# Reading a nanobody interface on a Fic/DOC protein

A histidine, the signature residue of the Fic motif, sits in a loop at the site this nanobody faces. The target is a bacterial Fic/DOC family protein.

Target sequence: MNHFRAFDFILQNYAQSLNEKIIKHLHKILKTNTTDADLDWFNVGEYKALANTIGDKENSPPDKVTSDMEKLIDDYLMLSKYDFHTLLKFHVDFEAIHPFQDGNGRVGRLLLFKECLNHGIIPFIIDNDHKQFYSRGLREIYRESGYLTDTCLSAQDKYTAYCKHFVKDFR

Starting nanobody: EVQLVESGGGQVETGGSLRLSCQASGSNFEDYLLAWFRQRPGKEREFVATIDDDEYTLTYGSSVKGRFTISRDNAKSTVYLQMNSLKPEDTAVYYCYAKNIFSSSWGQGTQVTVSS

Modelled complex:
């Protein structure tokens, strides 16, 4: 549903350089139709108002999100090469900031998909079969970077087979 | 759709602890954002805590952060609220809430009373 609309946006805009406007717009697409009055504080399309955490780790505090995101994007855009490792590092750093009140995982994975397309890297989707291993990979990233890498490579292999099915229609 | 039943409410002294449980029935529990809200006497319903369905991102209201802990057990279709260091101002009806992209559901509420 909203994921399909987000993928449509990415397919139309993948070559556009990463920026804050794209990141916020993806969140807006994903969270549109959450207009219940009891949840106005979710800040659809805008950065979080309240601090959040993943497990015991605190993410960037709300008053640091804008500056942390600006630095992340600036550092990323200044890279001399873009490969699977540098895209995963961006993803890990984005999730550590956790800039939105919710939906950060989905936005982060969509950005990773977009940037794979932008840099000629075969993209991937984390499905239910990969989800637990992906989550472990993020938690363990500073102790064992291989868990996240292996999970994403496995998801990329699955996507490669999927793309071969549809690539002839691309021409 | 999901049906929600809270339990674990009751009376407790200031500084005490209480654990609320919310049992969900229905399908696809793992796809729901789960939350606790409360309604204090004479006040509007207010947000207490939430845990999402994707990376289990946690958010707490400022008045409860550091004292309350939300958690979920998808295998048991249950969300919990561990309440520590309780204060009289925590006296409220506590509501379980579940939301996905299609629907939202509220529990009936459970009373928590914190005596001085």

Every structure and outcome here is computed, with no affinity measurement behind it. Numbering runs sequentially along each chain, not by an antibody scheme. Each variant changes the running best, initially the starting nanobody, and is compared with it.

## 1. Position 53

Asp53 in the binder's CDR2 forms a salt bridge with target Arg106. What happens with glutamine in place of Asp53?

Prediction: The variant ranks worse and is set aside. No reliable pose emerges, but a neutral amide cannot form that salt bridge, which may explain the loss.

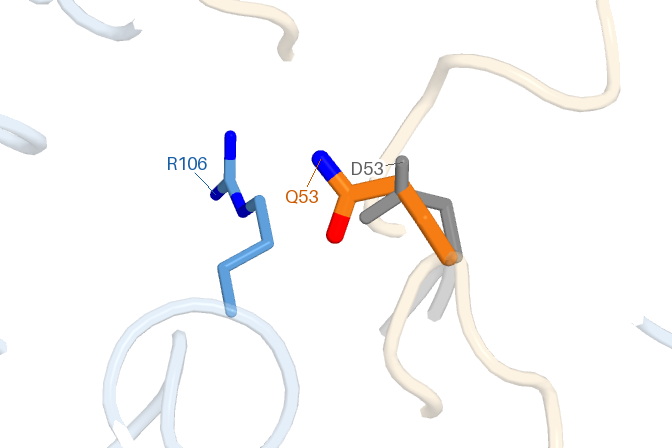
Glutamine in place of Asp53 near target Arg106, with the old side chain gray, the new one orange and the target blue. In every panel, a dashed line is a polar contact in that particular model; a bond that most other predictions lack is treated as absent in the text.

## 2. Positions 33, 58 and 101

Leu33 in CDR1 grazes target Asp102, Leu58 in CDR2 pairs backbones with target Thr53, and Ile101 in CDR3 brushes target Met1. What of asparagine in place of Leu33, isoleucine in place of Leu58 and glycine in place of Ile101?

Prediction: Predicted binding is improved, and all three carry forward. Asn33 hydrogen-bonds to target Asp102, Ile58 keeps the backbone pairing, and Gly101 grazes target Asn33. The added bond may help, though no change is isolated.

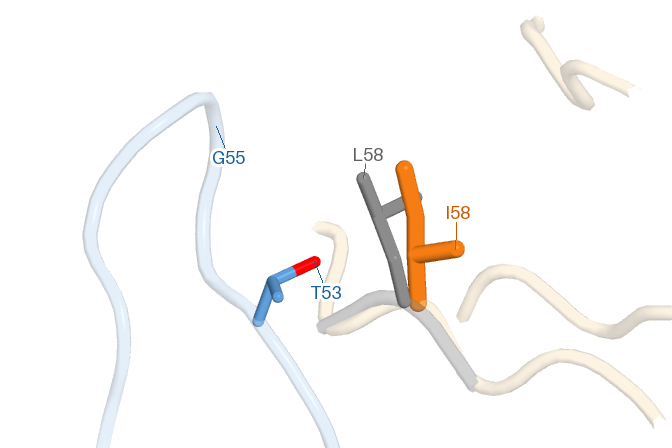
Isoleucine in place of Leu58, with target Thr53 and Gly55.

## 3. Positions 33, 55 and 58

Binder Asn33 and Ile58 hold those bonds, while Glu55 in CDR2 hydrogen-bonds to the target's Gly105 backbone, close to its like-charged Glu95. How do serine in place of Asn33, serine in place of Glu55 and leucine in place of Ile58 fare?

Prediction: They score below the running best. Leu58 still pairs backbones, but Ser33 has no lasting contact and Ser55 only glancing ones. The lost hydrogen bonds may outweigh any relief from repulsion.

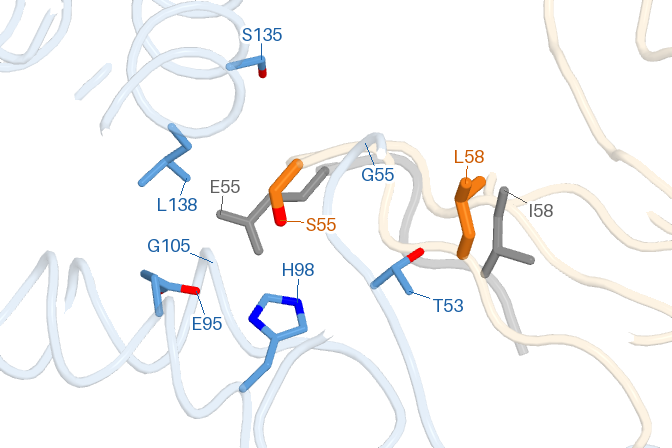
Serine in place of Glu55 and leucine in place of Ile58, with target Thr53, Glu95 and Gly105.

## 4. Positions 33 and 52

Binder Asn33 bonds to target Asp102, and Asp52 in CDR2 skims target Asp102 and Gly103. What follows from serine in place of Asn33 and glycine in place of Asp52?

Prediction: The pair is predicted to be very harmful. Without a dependable pose, contacts cannot say why.

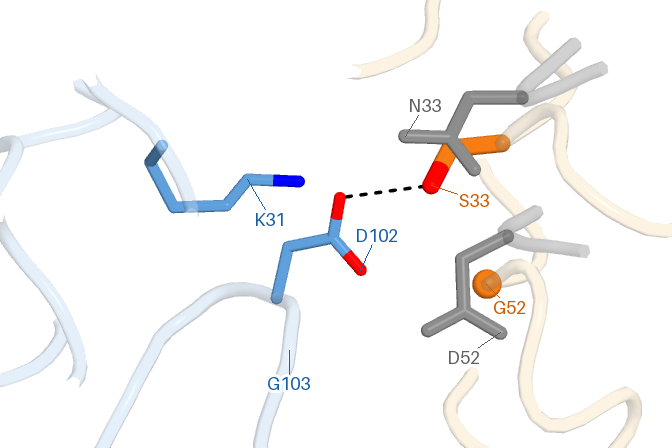
Serine in place of Asn33 and glycine in place of Asp52, with target Lys31, Asp102 and Gly103.

## 5. Positions 99 and 104

In CDR3, Lys99 rests against target Thr34 and Asp36, and Ser104 just reaches the latter. What about arginine in place of Lys99 and threonine in place of Ser104?

Prediction: This ranks better and becomes the running best. Arg99 forms salt bridges with target Asp36 and Asp102 and lies against target Leu39, while Thr104 meets target Thr35. Arginine's broad charged group, threonine's extra methyl or both may contribute.

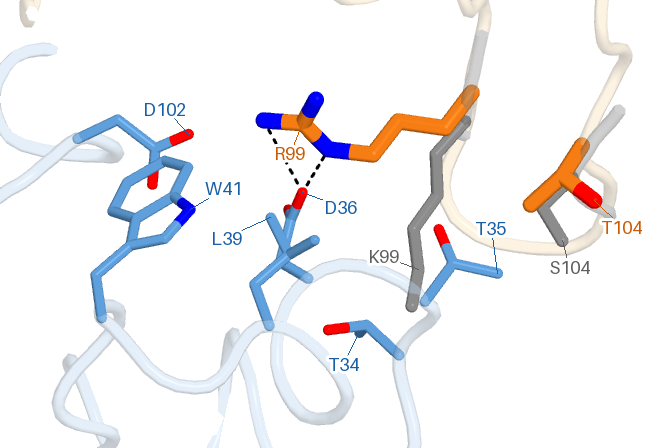
Arginine in place of Lys99 and threonine in place of Ser104, with target Thr35, Asp36, Leu39 and Asp102.

## 6. Positions 56 and 102

Tyr56 in CDR2 and Phe102 in CDR3 only brush target Thr53 and Thr35, respectively. Do glycine in place of Tyr56 and tyrosine in place of Phe102 matter?

Prediction: Together they are predicted to be helpful, and both stay. Their own contacts remain faint, but binder Gly101 now pairs backbones with target Thr35, and binder Asn33 recovers its bond to target Asp102, which had lapsed. The loops may be settling differently.

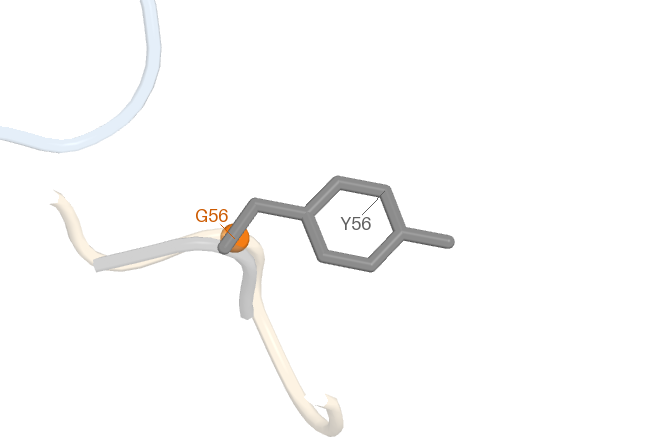
Glycine in place of Tyr56, with no target residue close enough to draw.

## 7. Positions 50 and 100

Thr50 in CDR2 leans on target Trp41, and Asn100 in CDR3 grazes target Thr35. What comes of valine in place of Thr50 and threonine in place of Asn100?

Prediction: Predicted binding is reduced. Val50 scarcely reaches the tryptophan, and Thr100 gains a backbone hydrogen bond to target Thr35 as binder Gly101 loses one. Looser packing may be the cost.

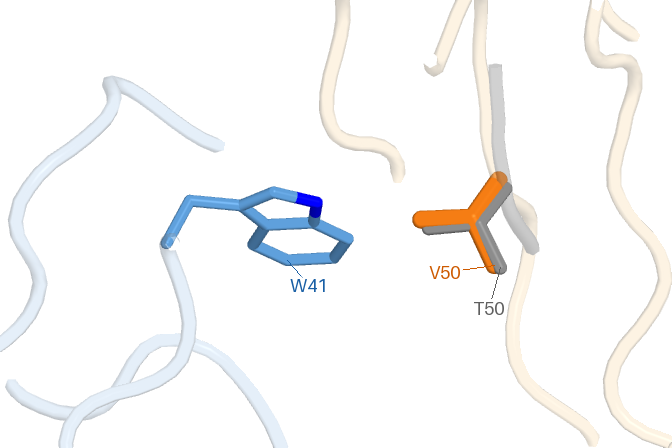
Valine in place of Thr50, with target Trp41.

## 8. Positions 55, 99 and 101

Binder Glu55 hydrogen-bonds to target Gly105 and Tyr134, Arg99 bridges to target Asp36, and Gly101 bonds to target Thr35. What of phenylalanine in place of Glu55, lysine in place of Arg99 and leucine in place of Gly101?

Prediction: The variant ranks far worse. Phe55 packs widely without those hydrogen bonds, Lys99 bridges to target Asp102 but nears the target's positive Lys31, and Leu101 loses the backbone pairing. Added bulk seemingly cannot replace the polar contacts.

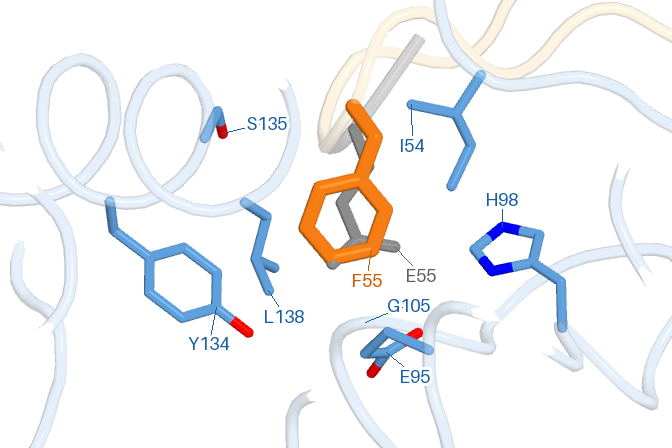
Phenylalanine in place of Glu55, with target Glu95, His98, Gly105 and Tyr134.

## 9. Positions 54 and 101

Asp54 in CDR2 lies against target Arg106 and bridges to target Arg109, while binder Gly101 holds target Thr35. How do histidine in place of Asp54 and histidine in place of Gly101 compare?

Prediction: They score far below the running best, with no trustworthy pose. Lost charge or crowding in CDR3 could be responsible.

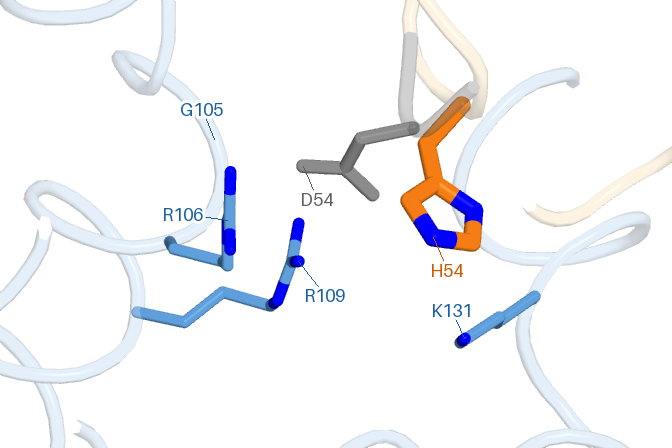
Histidine in place of Asp54, with target Arg106, Arg109 and Lys131.

## 10. Positions 55 and 101

With binder Glu55 bonded to target Gly105 and Tyr134, and Gly101 to target Thr35, what do proline in place of Glu55 and serine in place of Gly101 do?

Prediction: Predicted binding is sharply reduced. Ser101 keeps the backbone pairing, while Pro55 rests on target His98 and Leu138 without glutamate's hydrogen bonds. Their loss, or proline's rigidity, may matter.

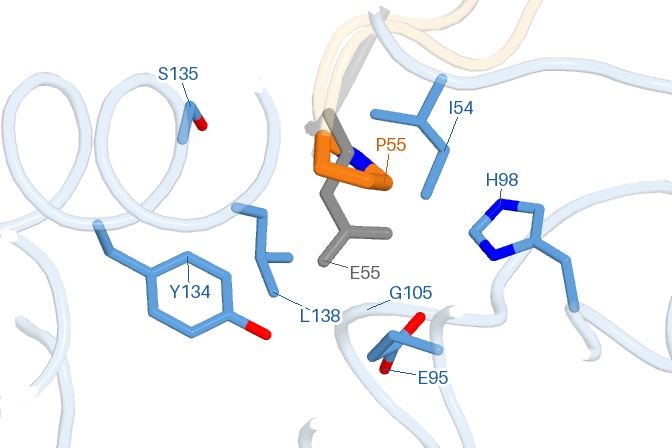
Proline in place of Glu55, with target His98, Gly105, Tyr134 and Leu138.

## 11. Positions 55 and 102

Binder Glu55 has those same partners, and Tyr102 skims target Met1, Asn2 and Thr35. What about alanine in place of Glu55 and leucine in place of Tyr102?

Prediction: This pair ranks far worse. Both new side chains make only faint contacts, again suggesting that glutamate's reach and hydrogen bonds count.

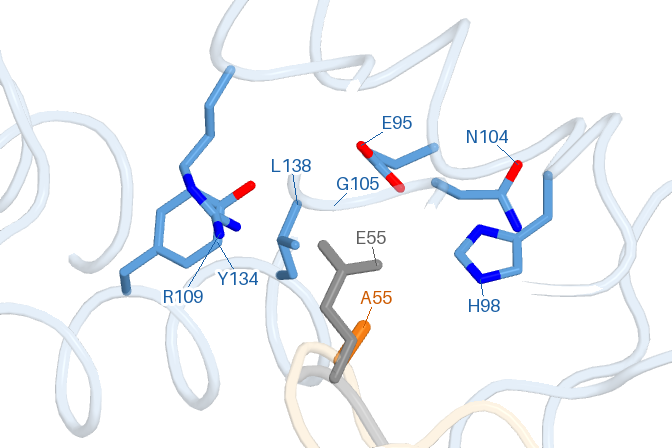
Alanine in place of Glu55, with target His98, Gly105 and Tyr134.

## 12. Positions 53 and 102

Binder Asp53 bridges to target Arg106, and Tyr102 brushes the target's N-terminus and Thr35. Where do threonine in place of Asp53 and asparagine in place of Tyr102 lead?

Prediction: The combination is predicted to be strongly harmful. Thr53 merely grazes target Lys131, and Asn102 target Thr35. The missing salt bridge is a plausible cause.

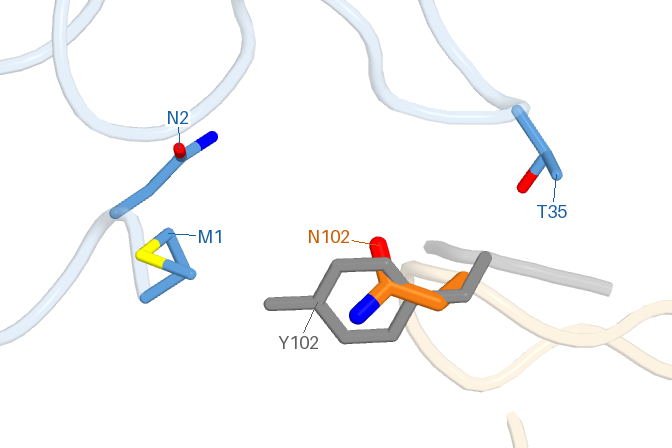
Asparagine in place of Tyr102, with target Met1, Asn2 and Thr35.

## 13. Positions 53 and 56

Binder Asp53 pairs with target Arg106, and Gly56 lightly meets target Thr53 through Gly55. What happens with glutamate in place of Asp53 and tyrosine in place of Gly56?

Prediction: The variant scores far below the running best. The salt bridge survives, but binder Thr50 and Asp54 lose their packing against target Trp41 and Arg106, respectively. Either larger side chain might displace CDR2.

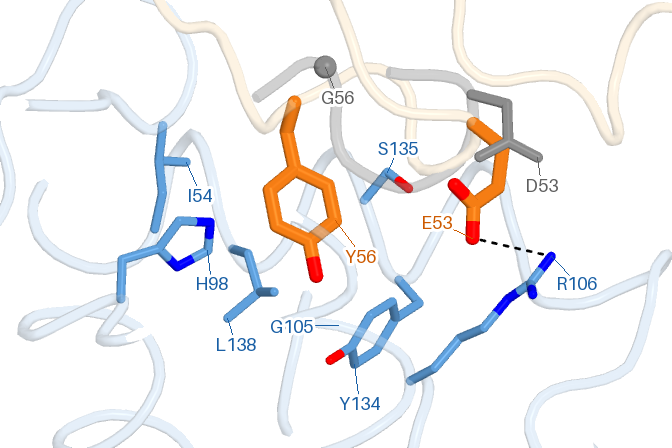
Glutamate in place of Asp53 and tyrosine in place of Gly56, with target Ile54, His98 and Arg106.

## 14. Position 97

Tyr97, at the base of CDR3, has no persistent target contact in the running best. What does threonine in place of Tyr97 do?

Prediction: It ranks better and is kept. Thr97 makes no lasting contact either. Framework Phe37 now meets target Leu39, perhaps given room by the smaller residue, yet binder Asn33 and Gly101 each lose a hydrogen bond and Thr50 loses its packing. The contacts do not clearly explain the gain.

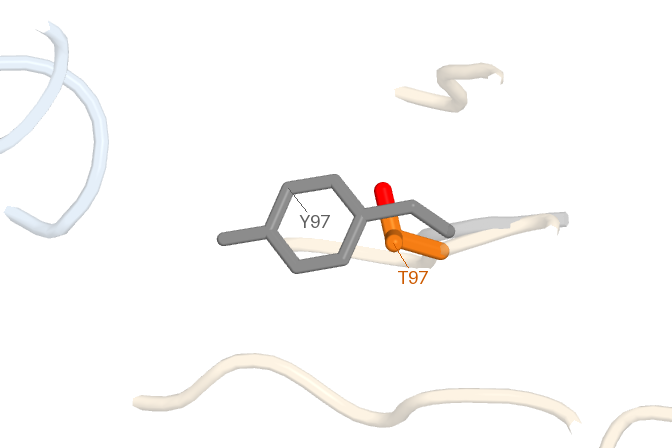
Threonine in place of Tyr97, with no target residue near enough to show.

## 15. Positions 53 and 54

Binder Asp53 bridges to target Arg106, and Asp54 to target Arg109 and Lys131. How do serine in place of Asp53 and serine in place of Asp54 fare?

Prediction: Predicted binding is greatly reduced, and the pose is uncertain. Neutral serines probably leave this basic patch without charge partners.

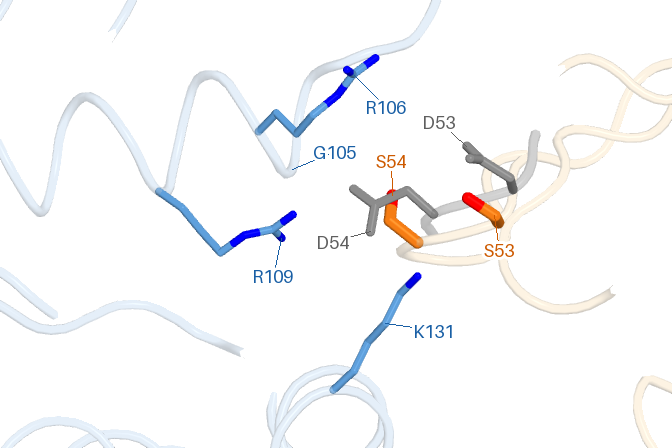
Serines in place of Asp53 and Asp54, with target Arg106, Arg109 and Lys131.

## What the target asks of a binder

Variant 14 is the overall best, ranking far better than the start, with a confidently predicted interface. It combines the changes from variants 2, 5, 6 and 14.

Final nanobody: EVQLVESGGGQVETGGSLRLSCQASGSNFEDYNLAWFRQRPGKEREFVATIDDDEGTITYGSSVKGRFTISRDNAKSTVYLQMNSLKPEDTAVYYCTARNGYSTSWGQGTQVTVSS

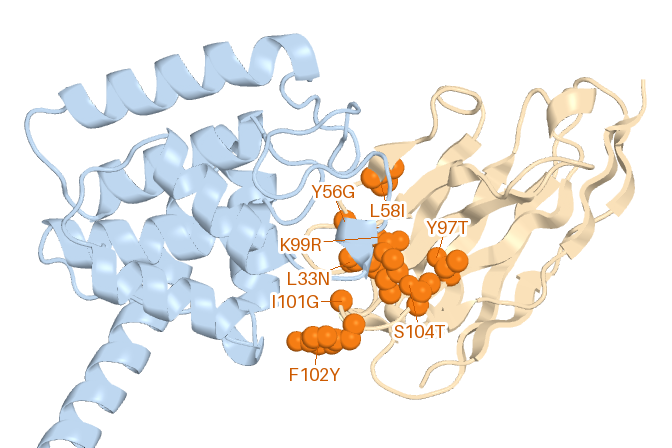
The final complex, with the target pale blue, the binder pale orange and side chains that differ from the start as orange spheres.

The predictions favor an acidic CDR2: Asp53 and Asp54 facing target Arg106, Arg109 and Lys131, and Glu55 reaching the target's Gly105 backbone despite a nearby like charge. Binder Ile58 pairs backbones with target Thr53. Among positions never varied, binder Thr57 and Thr59 hydrogen-bond to target His98 and Gln101, while framework Phe37 and Phe47 cover target Leu39 and Trp41.

In CDR3, they favor arginine at 99 opposite target Asp36, glycine at 101 against target Thr35, and threonine over tyrosine at 97. They disfavor neutralizing the CDR2 acids or adding bulk at binder positions 56 and 101. Only positions 53 and 97 are changed alone, so the other preferences are inferred from combinations.